# Minibinder mutations against an IPExxxVDY family protein

The target was an IPExxxVDY family protein from a Flavobacteriaceae bacterium.

Target sequence: MPVLTLEMPADYALVGIHSSEEDYRLAFLFNQVLKASFVLSKTSLDFKNKTVQFPIFEWENEADYCCQYLIGNKQITNTEQSDGYDLFSGNINTINYLIPEKKKIDFFLKIEGDICDKDLNDFVARINQIPQVVSAYLIDTNTIKSTKNLIF

Starting binder: SNMTFEEMLEKIIEVLKVVKKEKISDDEYKLYKEDGSTATLMKGDNGMALLLETPEGRSLYIEKGYDEILEELQQ

In silico complex, binder last:
């Protein structure tokens, strides 16, 4: 079995974000406060034969030669069933996590490209100053077992 | 465009044939269409964002000036 790809350093930085905002509101806040340009990507992360889709907000930052991706860690899918007993017209809600070992994290911000540690830390500090962000911090990607779910 | 956010809101209501308007805040409205789809408008300093959703998911997100958003909606 090839292990070369598992031994390579991560080619991206990963920020975990705690916030009760919806993903599109957080993207909008980032655009206004950080002067970012997040837009809804035409692609999503698809799981379970495309029955679970995680929307992606993406920002191609040409000035800094990097790309950033904002993704919610939780996706609720609604499956219609004939025996629906919940308040939502007989549907079963399933909670799906992008990174199941990090259920407390609400959003991931994946940052690809050449960004130095100082600029990265300064960017995370700016995110932490947004009132709707409870906290944001760099994640050691070596602690994530579900790393293939972040390949897109 | 020299249109106010309130004027833009009224135009979007007309174009999308909105049947119910919900004010979320001074800077945000959720609009409901008869078929169950929704539009969410968010006011910013230099324009606005519009999110369109159907029961199947998100069909459109635009963050642009007022004229560009109206043009997109009328395609």
């Amino acid at each position: 079995m090839p292990v070369l790809t598992l031994e390579m350093p991560a080619d991206y930085a990963l920020v975990g974000i705690h916030s009760s905002e919806e993903d599109y509101r957080l993207a909008f806040l980032f655009n206004q406060v950080l002067k970012a340009s997040f837009v809804l990507s035409k692609t999503s992360l698809d799981f379970k034969n495309k029955t679970v889709q995680f929307p992606i907000f993406e920002w191609e930052n040409e000035a800094d030669y990097c790309c950033q991706y904002l993704i919610g860690n939780k996706q609720i899918t609604n499956t219609e069933q004939s025996d629906g007993y919940d308040l939502f017209s007989g549907n079963i809600n399933t909670i799906n996590y992008l990174i199941p070992e990090k259920k407390k994290i609400d959003f991931f911000l994946k940052i690809e490209g050449d960004i130095c540690d100082k600029d990265l830390n300064d960017f995370v500090a700016r995110i932490n100053q947004i009132p709707q962000v409870v906290s944001a911090y760099l994640i050691d990607t070596n602690t994530i077992k579900s790393t293939k779910n972040l390949i897109f | 465009s020299n249109m106010t956010f309130e004027e833009m809101l009224e135009k979007i209501i007309e174009v999308l044939k909105v049947v119910k308007k919900e004010k979320i805040s001074d800077d945000e409205y959720k609009l409901y269409k008869e078929d169950g789809s929704t539009a969410t408008l968010m006011k910013g300093d230099n324009g606005m964002a519009l999110l369109l959703e159907t029961p199947e998911g998100r069909s459109l997100y635009i963050e642009k000036g007022y004229d560009e958003i109206l043009e997109e909606l009328q395609q």

All structures and binding effects were computed, not measured.

## The binder's strands 3 to 5

Candidate 1 combined Met42 to Ile with Met48 to Trp, and its predicted hold on the target was far looser. Met42 had rested against target Tyr24, Arg25 and Phe28, whereas Met48 only grazed Phe28. No reliable binding arrangement emerged, perhaps because branched isoleucine could not match methionine's flexible reach.

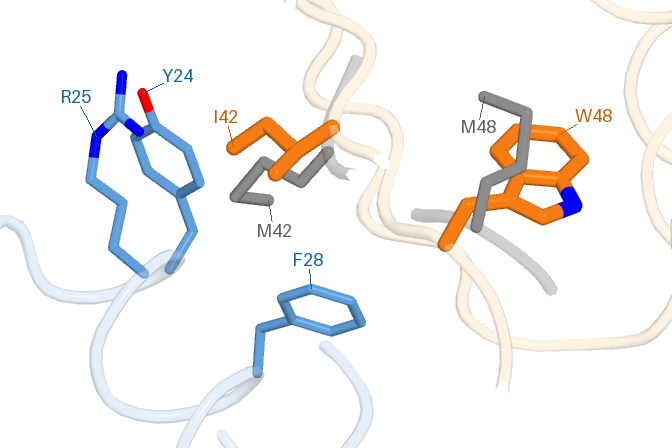
Binder Met42 to Ile and Met48 to Trp near target Tyr24, Arg25 and Phe28, with old side chains gray, new ones orange and target residues blue. Here and below, any dashes link polar atoms that lie close in one sampled model; some don't hold up in repeat predictions, and the text doesn't count them.

In candidate 2, Asp45 to Asn and Leu51 to Glu rendered the modelled binder much less sticky, with no dependable placement on the target. Asp45 had only brushed target Gln32, but Leu51 had covered Tyr24. A carboxylate may have been a poor partner for that aromatic ring.

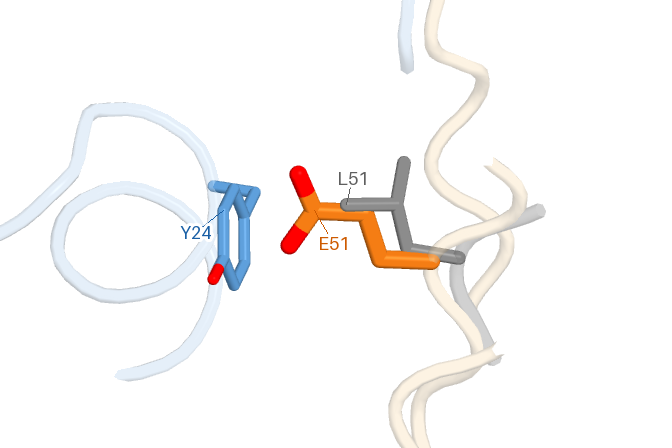
Binder Leu51 to Glu beside target Tyr24, with the variant laid onto the earlier pose.

Candidate 3 was changed by Lys43 to Tyr and Leu60 to Val, and predicted binding was enhanced. Position 43 skimmed target Phe28 both before and after. Val60 settled against Tyr24, whereas leucine had made no lasting contact, suggesting that the compact, strand-favoring valine fitted better. This candidate became the baseline.

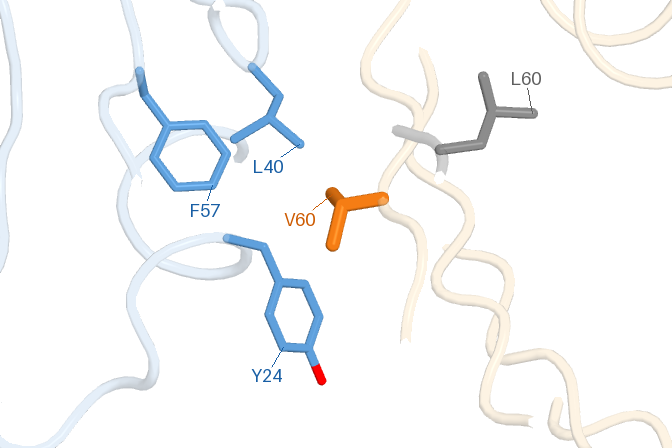
Binder Leu60 to Val with target Tyr24, Leu40 and Phe57.

When Met42 to Ser and Ala49 to Arg were introduced in candidate 4, the computed complex was far weaker and its geometry uncertain. Both original residues had touched target Phe28. Serine removed most of a nonpolar side chain and arginine added a bulky charge, either of which could have spoiled that patch.

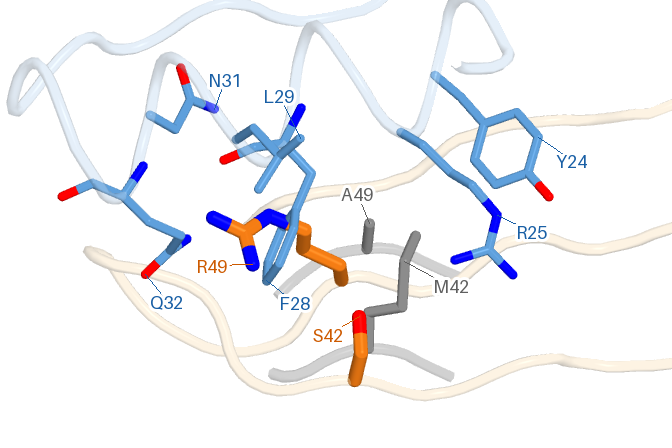
Binder Met42 to Ser and Ala49 to Arg, laid onto the earlier pose, near target Tyr24, Arg25, Phe28 and Gln32.

Candidate 5 carried Gly44 to Thr and Leu51 to Lys, and its predicted grip was much looser, with no trustworthy pose. Gly44 had lain at the edge of target Phe28 and Gln32, and Leu51 against Tyr24. Together with candidate 2, this suggested that position 51 disliked a full charge of either sign, although neither mutation was tested alone.

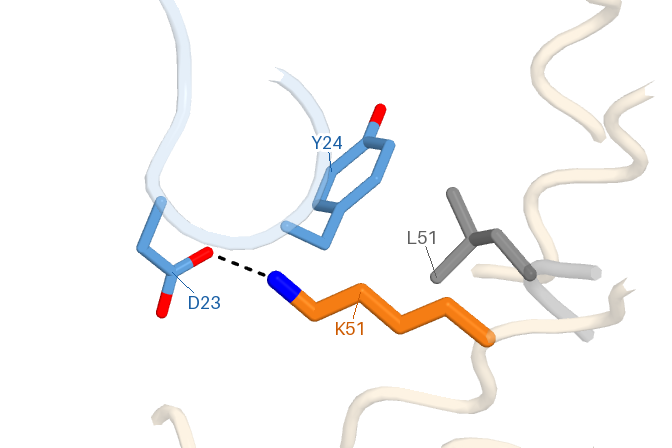
Binder Leu51 to Lys with target Asp23 and Tyr24.

## Polar contacts and the binder's 44–47 loop

Glu28 to Thr and Ala49 to Ile made candidate 6 less sticky in the prediction. Binder Glu28's salt bridge to target Arg25 gave way to a hydrogen bond from threonine. Ile49 still met target Phe28, and binder Asp27 now did too, so the lost charge pairing was the likelier cost.

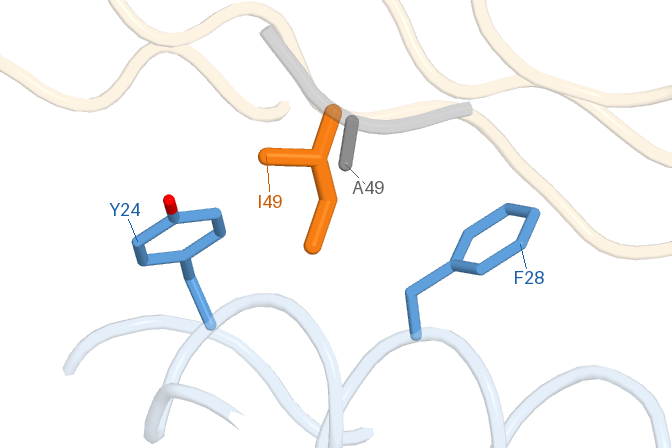
Binder Ala49 to Ile with target Tyr24 and Phe28.

Candidate 7 was altered by Glu28 to Pro and Lys64 to Arg, and modelled binding was impaired. Proline gave up the salt bridge to target Arg25, and generally suits strands poorly. Arg64 did not retain lysine's hydrogen bond and packing with target Ser37. Either loss could have mattered.

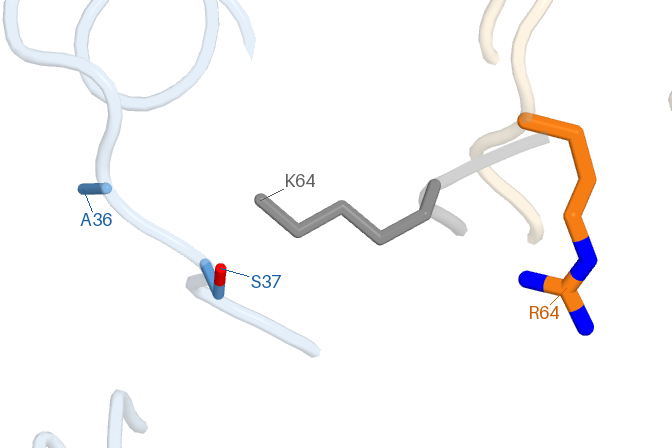
Binder Lys64 to Arg with target Ala36 and Ser37.

With Met48 to Arg and Arg58 to Gln, candidate 8 formed a weaker predicted complex. Position 48 remained marginal to target Phe28. Neutral Gln58 could not reproduce arginine's salt bridge to target Asp23, which plausibly explained the decline.

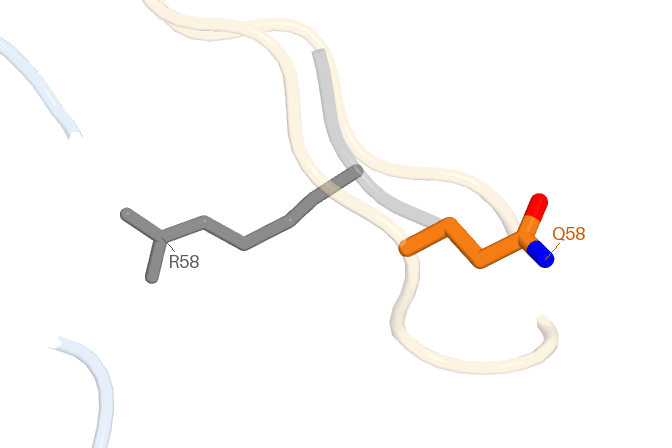
Binder Arg58 to Gln, with the old binder laid onto the new pose and no target residue near enough to draw.

Candidate 9 paired Glu28 to Ile with Gly47 to His, and its computed hold was far looser. It could not be placed reliably. Isoleucine had no charge to offer target Arg25, and histidine put a ring where glycine had just reached target Phe28 and Gln32.

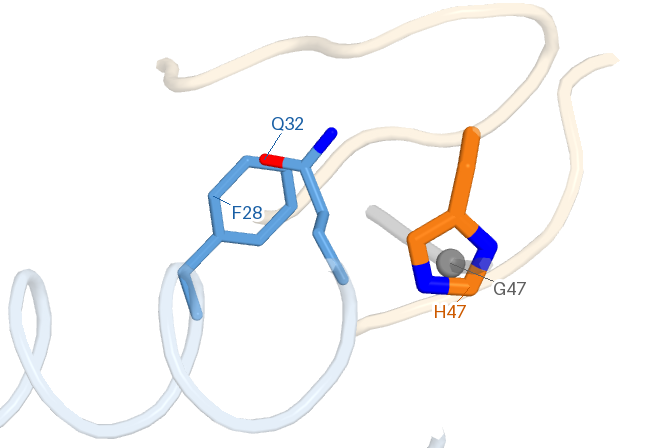
Binder Gly47 to His with target Phe28 and Gln32.

Asn46 to Gln and Gly47 to Gln left candidate 10 about as sticky as the baseline in the prediction. Gln46 lost asparagine's packing and hydrogen bonds around target Asn31, Gln32 and Ala36, while Gln47 only grazed Phe28. Binder Tyr61 gained contact with target Val39, possibly in compensation. The mutations were not retained.

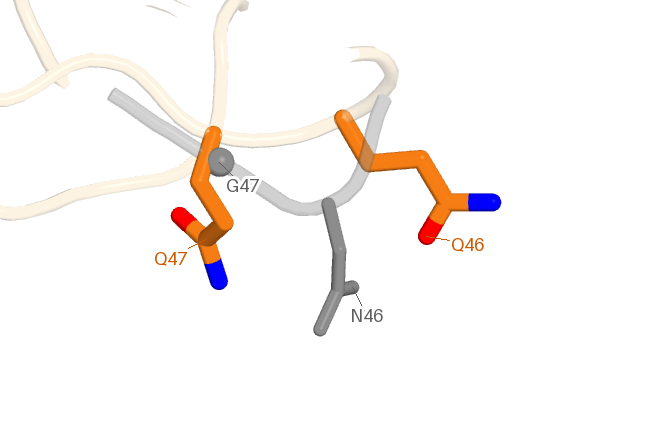
Binder Asn46 to Gln and Gly47 to Gln, with the old binder laid onto the new pose and no target residue within drawing range.

## Around target Tyr24 and Phe28

Candidate 11 was changed by Ala49 to Met and Glu63 to Gln, and enhanced binding was predicted. Alanine had reached only target Phe28, but methionine spanned Phe28 and Tyr24, probably helped by its long, unbranched, uncharged side chain. Binder Met42 left Tyr24, while Val60 gained target Phe57 and Ile62 gained Ala27 and Phe28. Position 63 had no persistent contact in either design. This became the baseline.

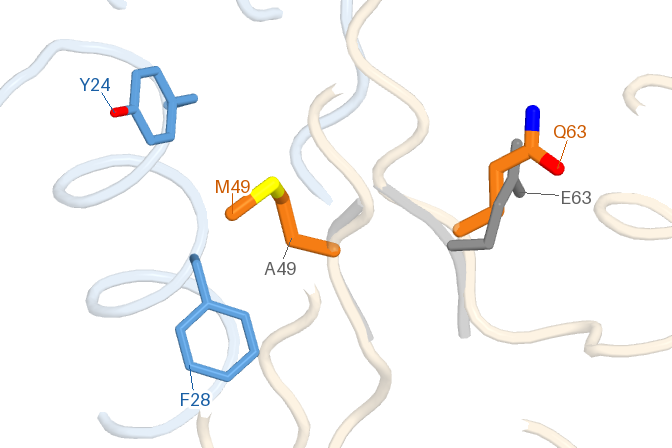
Binder Ala49 to Met and Glu63 to Gln, with target Tyr24 and Phe28.

When Ile12 to Val and Ser59 to Arg were introduced in candidate 12, the modelled complex was much weaker. Position 12, in a helix, stayed clear of the target. Arg59 formed a salt bridge with target Glu22, but the binder shifted: Arg58 lost target Asp23, and Val60 lost Tyr24 and Phe57. New packing by binder Met42 and Tyr61 apparently did not make up for this.

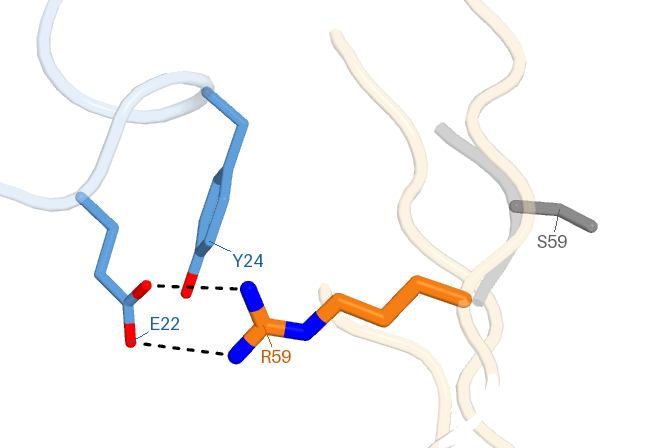
Binder Ser59 to Arg with target Glu22 and Tyr24.

Candidate 13 combined Gly47 to Lys with Arg58 to Ile, and its predicted hold was far looser, with no credible pose. Gly47's backbone had hydrogen-bonded to target Gln32, and Arg58 had paired with target Asp23. Isoleucine could not keep that salt bridge, and lysine may have disturbed the loop.

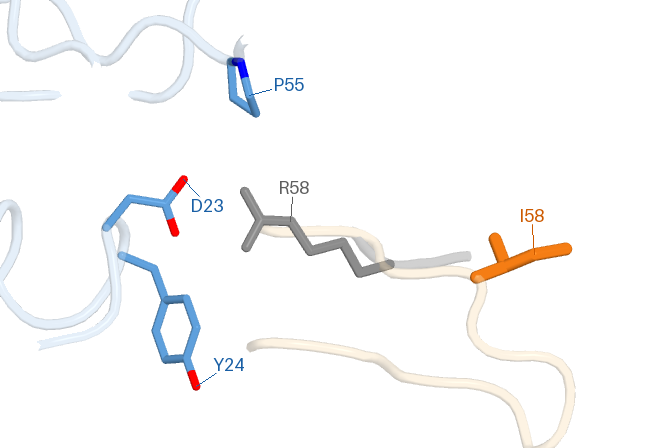
Binder Arg58 to Ile, laid onto the earlier pose, with target Asp23, Tyr24 and Pro55.

Glu28 to Asn and Gly47 to Glu rendered candidate 14 far less sticky by computation. Asn28 lost target Arg25, although binder Asp27 took over the salt bridge. Position 47 lost its backbone hydrogen bond to target Gln32, and binder Asn46 lost its bonds to Asn31 and Gln32. The loop's release may have contributed, though similar losses were tolerated in candidate 10.

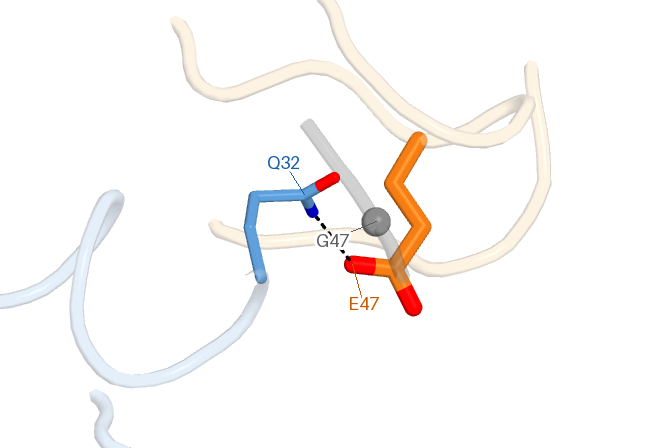
Binder Gly47 to Glu with target Gln32.

Candidate 15 was altered by Tyr43 to Lys, Leu51 to His and Tyr61 to Phe, and predicted binding was enhanced. The binder shifted, and Phe61 nestled among target Tyr24, Ala27, Val39 and Phe57, whereas the baseline's tyrosine had no stable contact. Removing the hydroxyl may have suited this nonpolar pocket. His51, aromatic and usually neutral, kept contact with target Tyr24, and the restored Lys43 stayed peripheral.

Binder Thr40 also reached target Tyr24, and Gln63 engaged Phe28 and hydrogen-bonded to its backbone, while Asn46 let go of Asn31 and Gln32. All three mutations passed into the baseline, with their separate contributions unresolved.

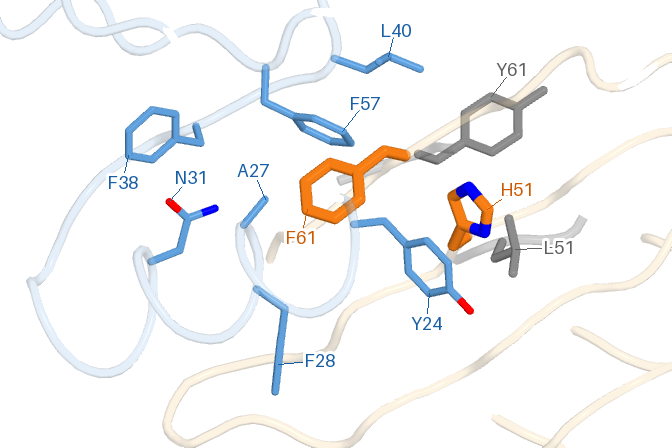
Binder Tyr61 to Phe and Leu51 to His, with target Tyr24, Ala27, Phe28 and Phe57.

With Phe61 to Met and Gln63 to Tyr, candidate 16 formed a far weaker predicted complex. The binder moved, and neither new residue made lasting contact, so the pocket packing and the hydrogen bonds to target Phe28 and Asn31 were gone. Binder Met42 also left target Arg25. Renewed bonds from binder Asn46 and Arg58 evidently did not compensate.

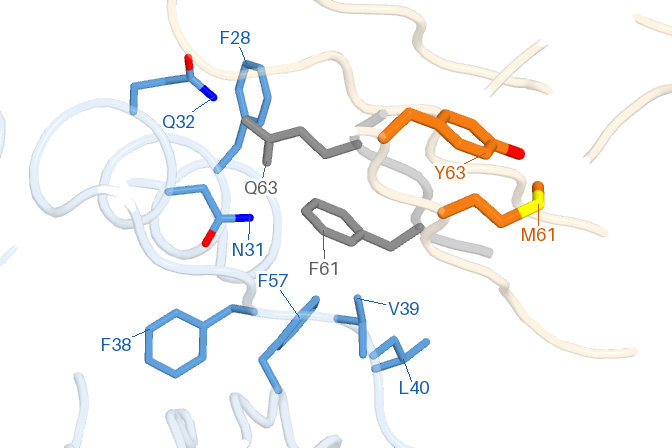
Binder Phe61 to Met and Gln63 to Tyr, with target Phe28, Asn31, Val39 and Phe57.

## The interface as a whole

Candidate 15 was the best design, with a confidently modelled interface and far better predicted binding than the starting binder. It retained Ala49 to Met, Leu51 to His, Leu60 to Val, Tyr61 to Phe and Glu63 to Gln.

Final binder: SNMTFEEMLEKIIEVLKVVKKEKISDDEYKLYKEDGSTATLMKGDNGMMLHLETPEGRSVFIQKGYDEILEELQQ

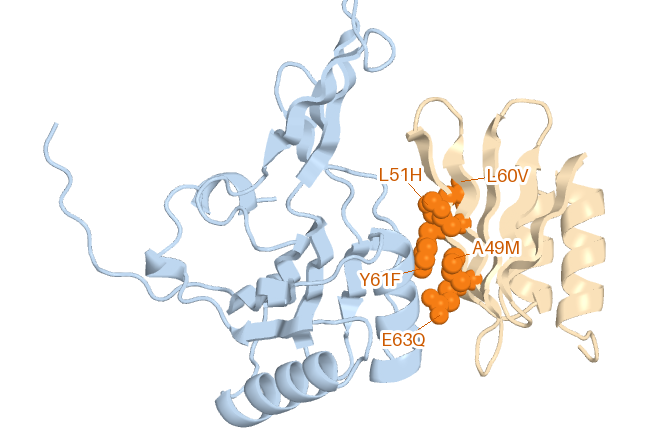
The final complex, with the target pale blue, the binder pale orange and side chains differing from the start as orange spheres.

The predictions favored covering target Tyr24 and Phe28 with uncharged side chains: flexible methionines at binder positions 42 and 49, supported by Thr40 and His51. They also favored phenylalanine at 61 for the pocket of target Tyr24, Ala27, Val39 and Phe57, with compact valine at 60. The preferred polar contacts were binder Glu28 with target Arg25, and binder Gln63 with target Asn31 and the Phe28 backbone. The backbone of binder Asp45 added a hydrogen bond to target Gln32.

Changes to avoid, all judged from combined mutations, were charges at binder positions 49 and 51, arginine at 59, and replacement of Glu28, Met42 or the Phe61 and Gln63 pair. Glycine was the safest choice at 47, although glutamine was tolerated. Candidates that replaced Arg58 also fared worse in the predictions, though its salt bridge was absent from the final interface.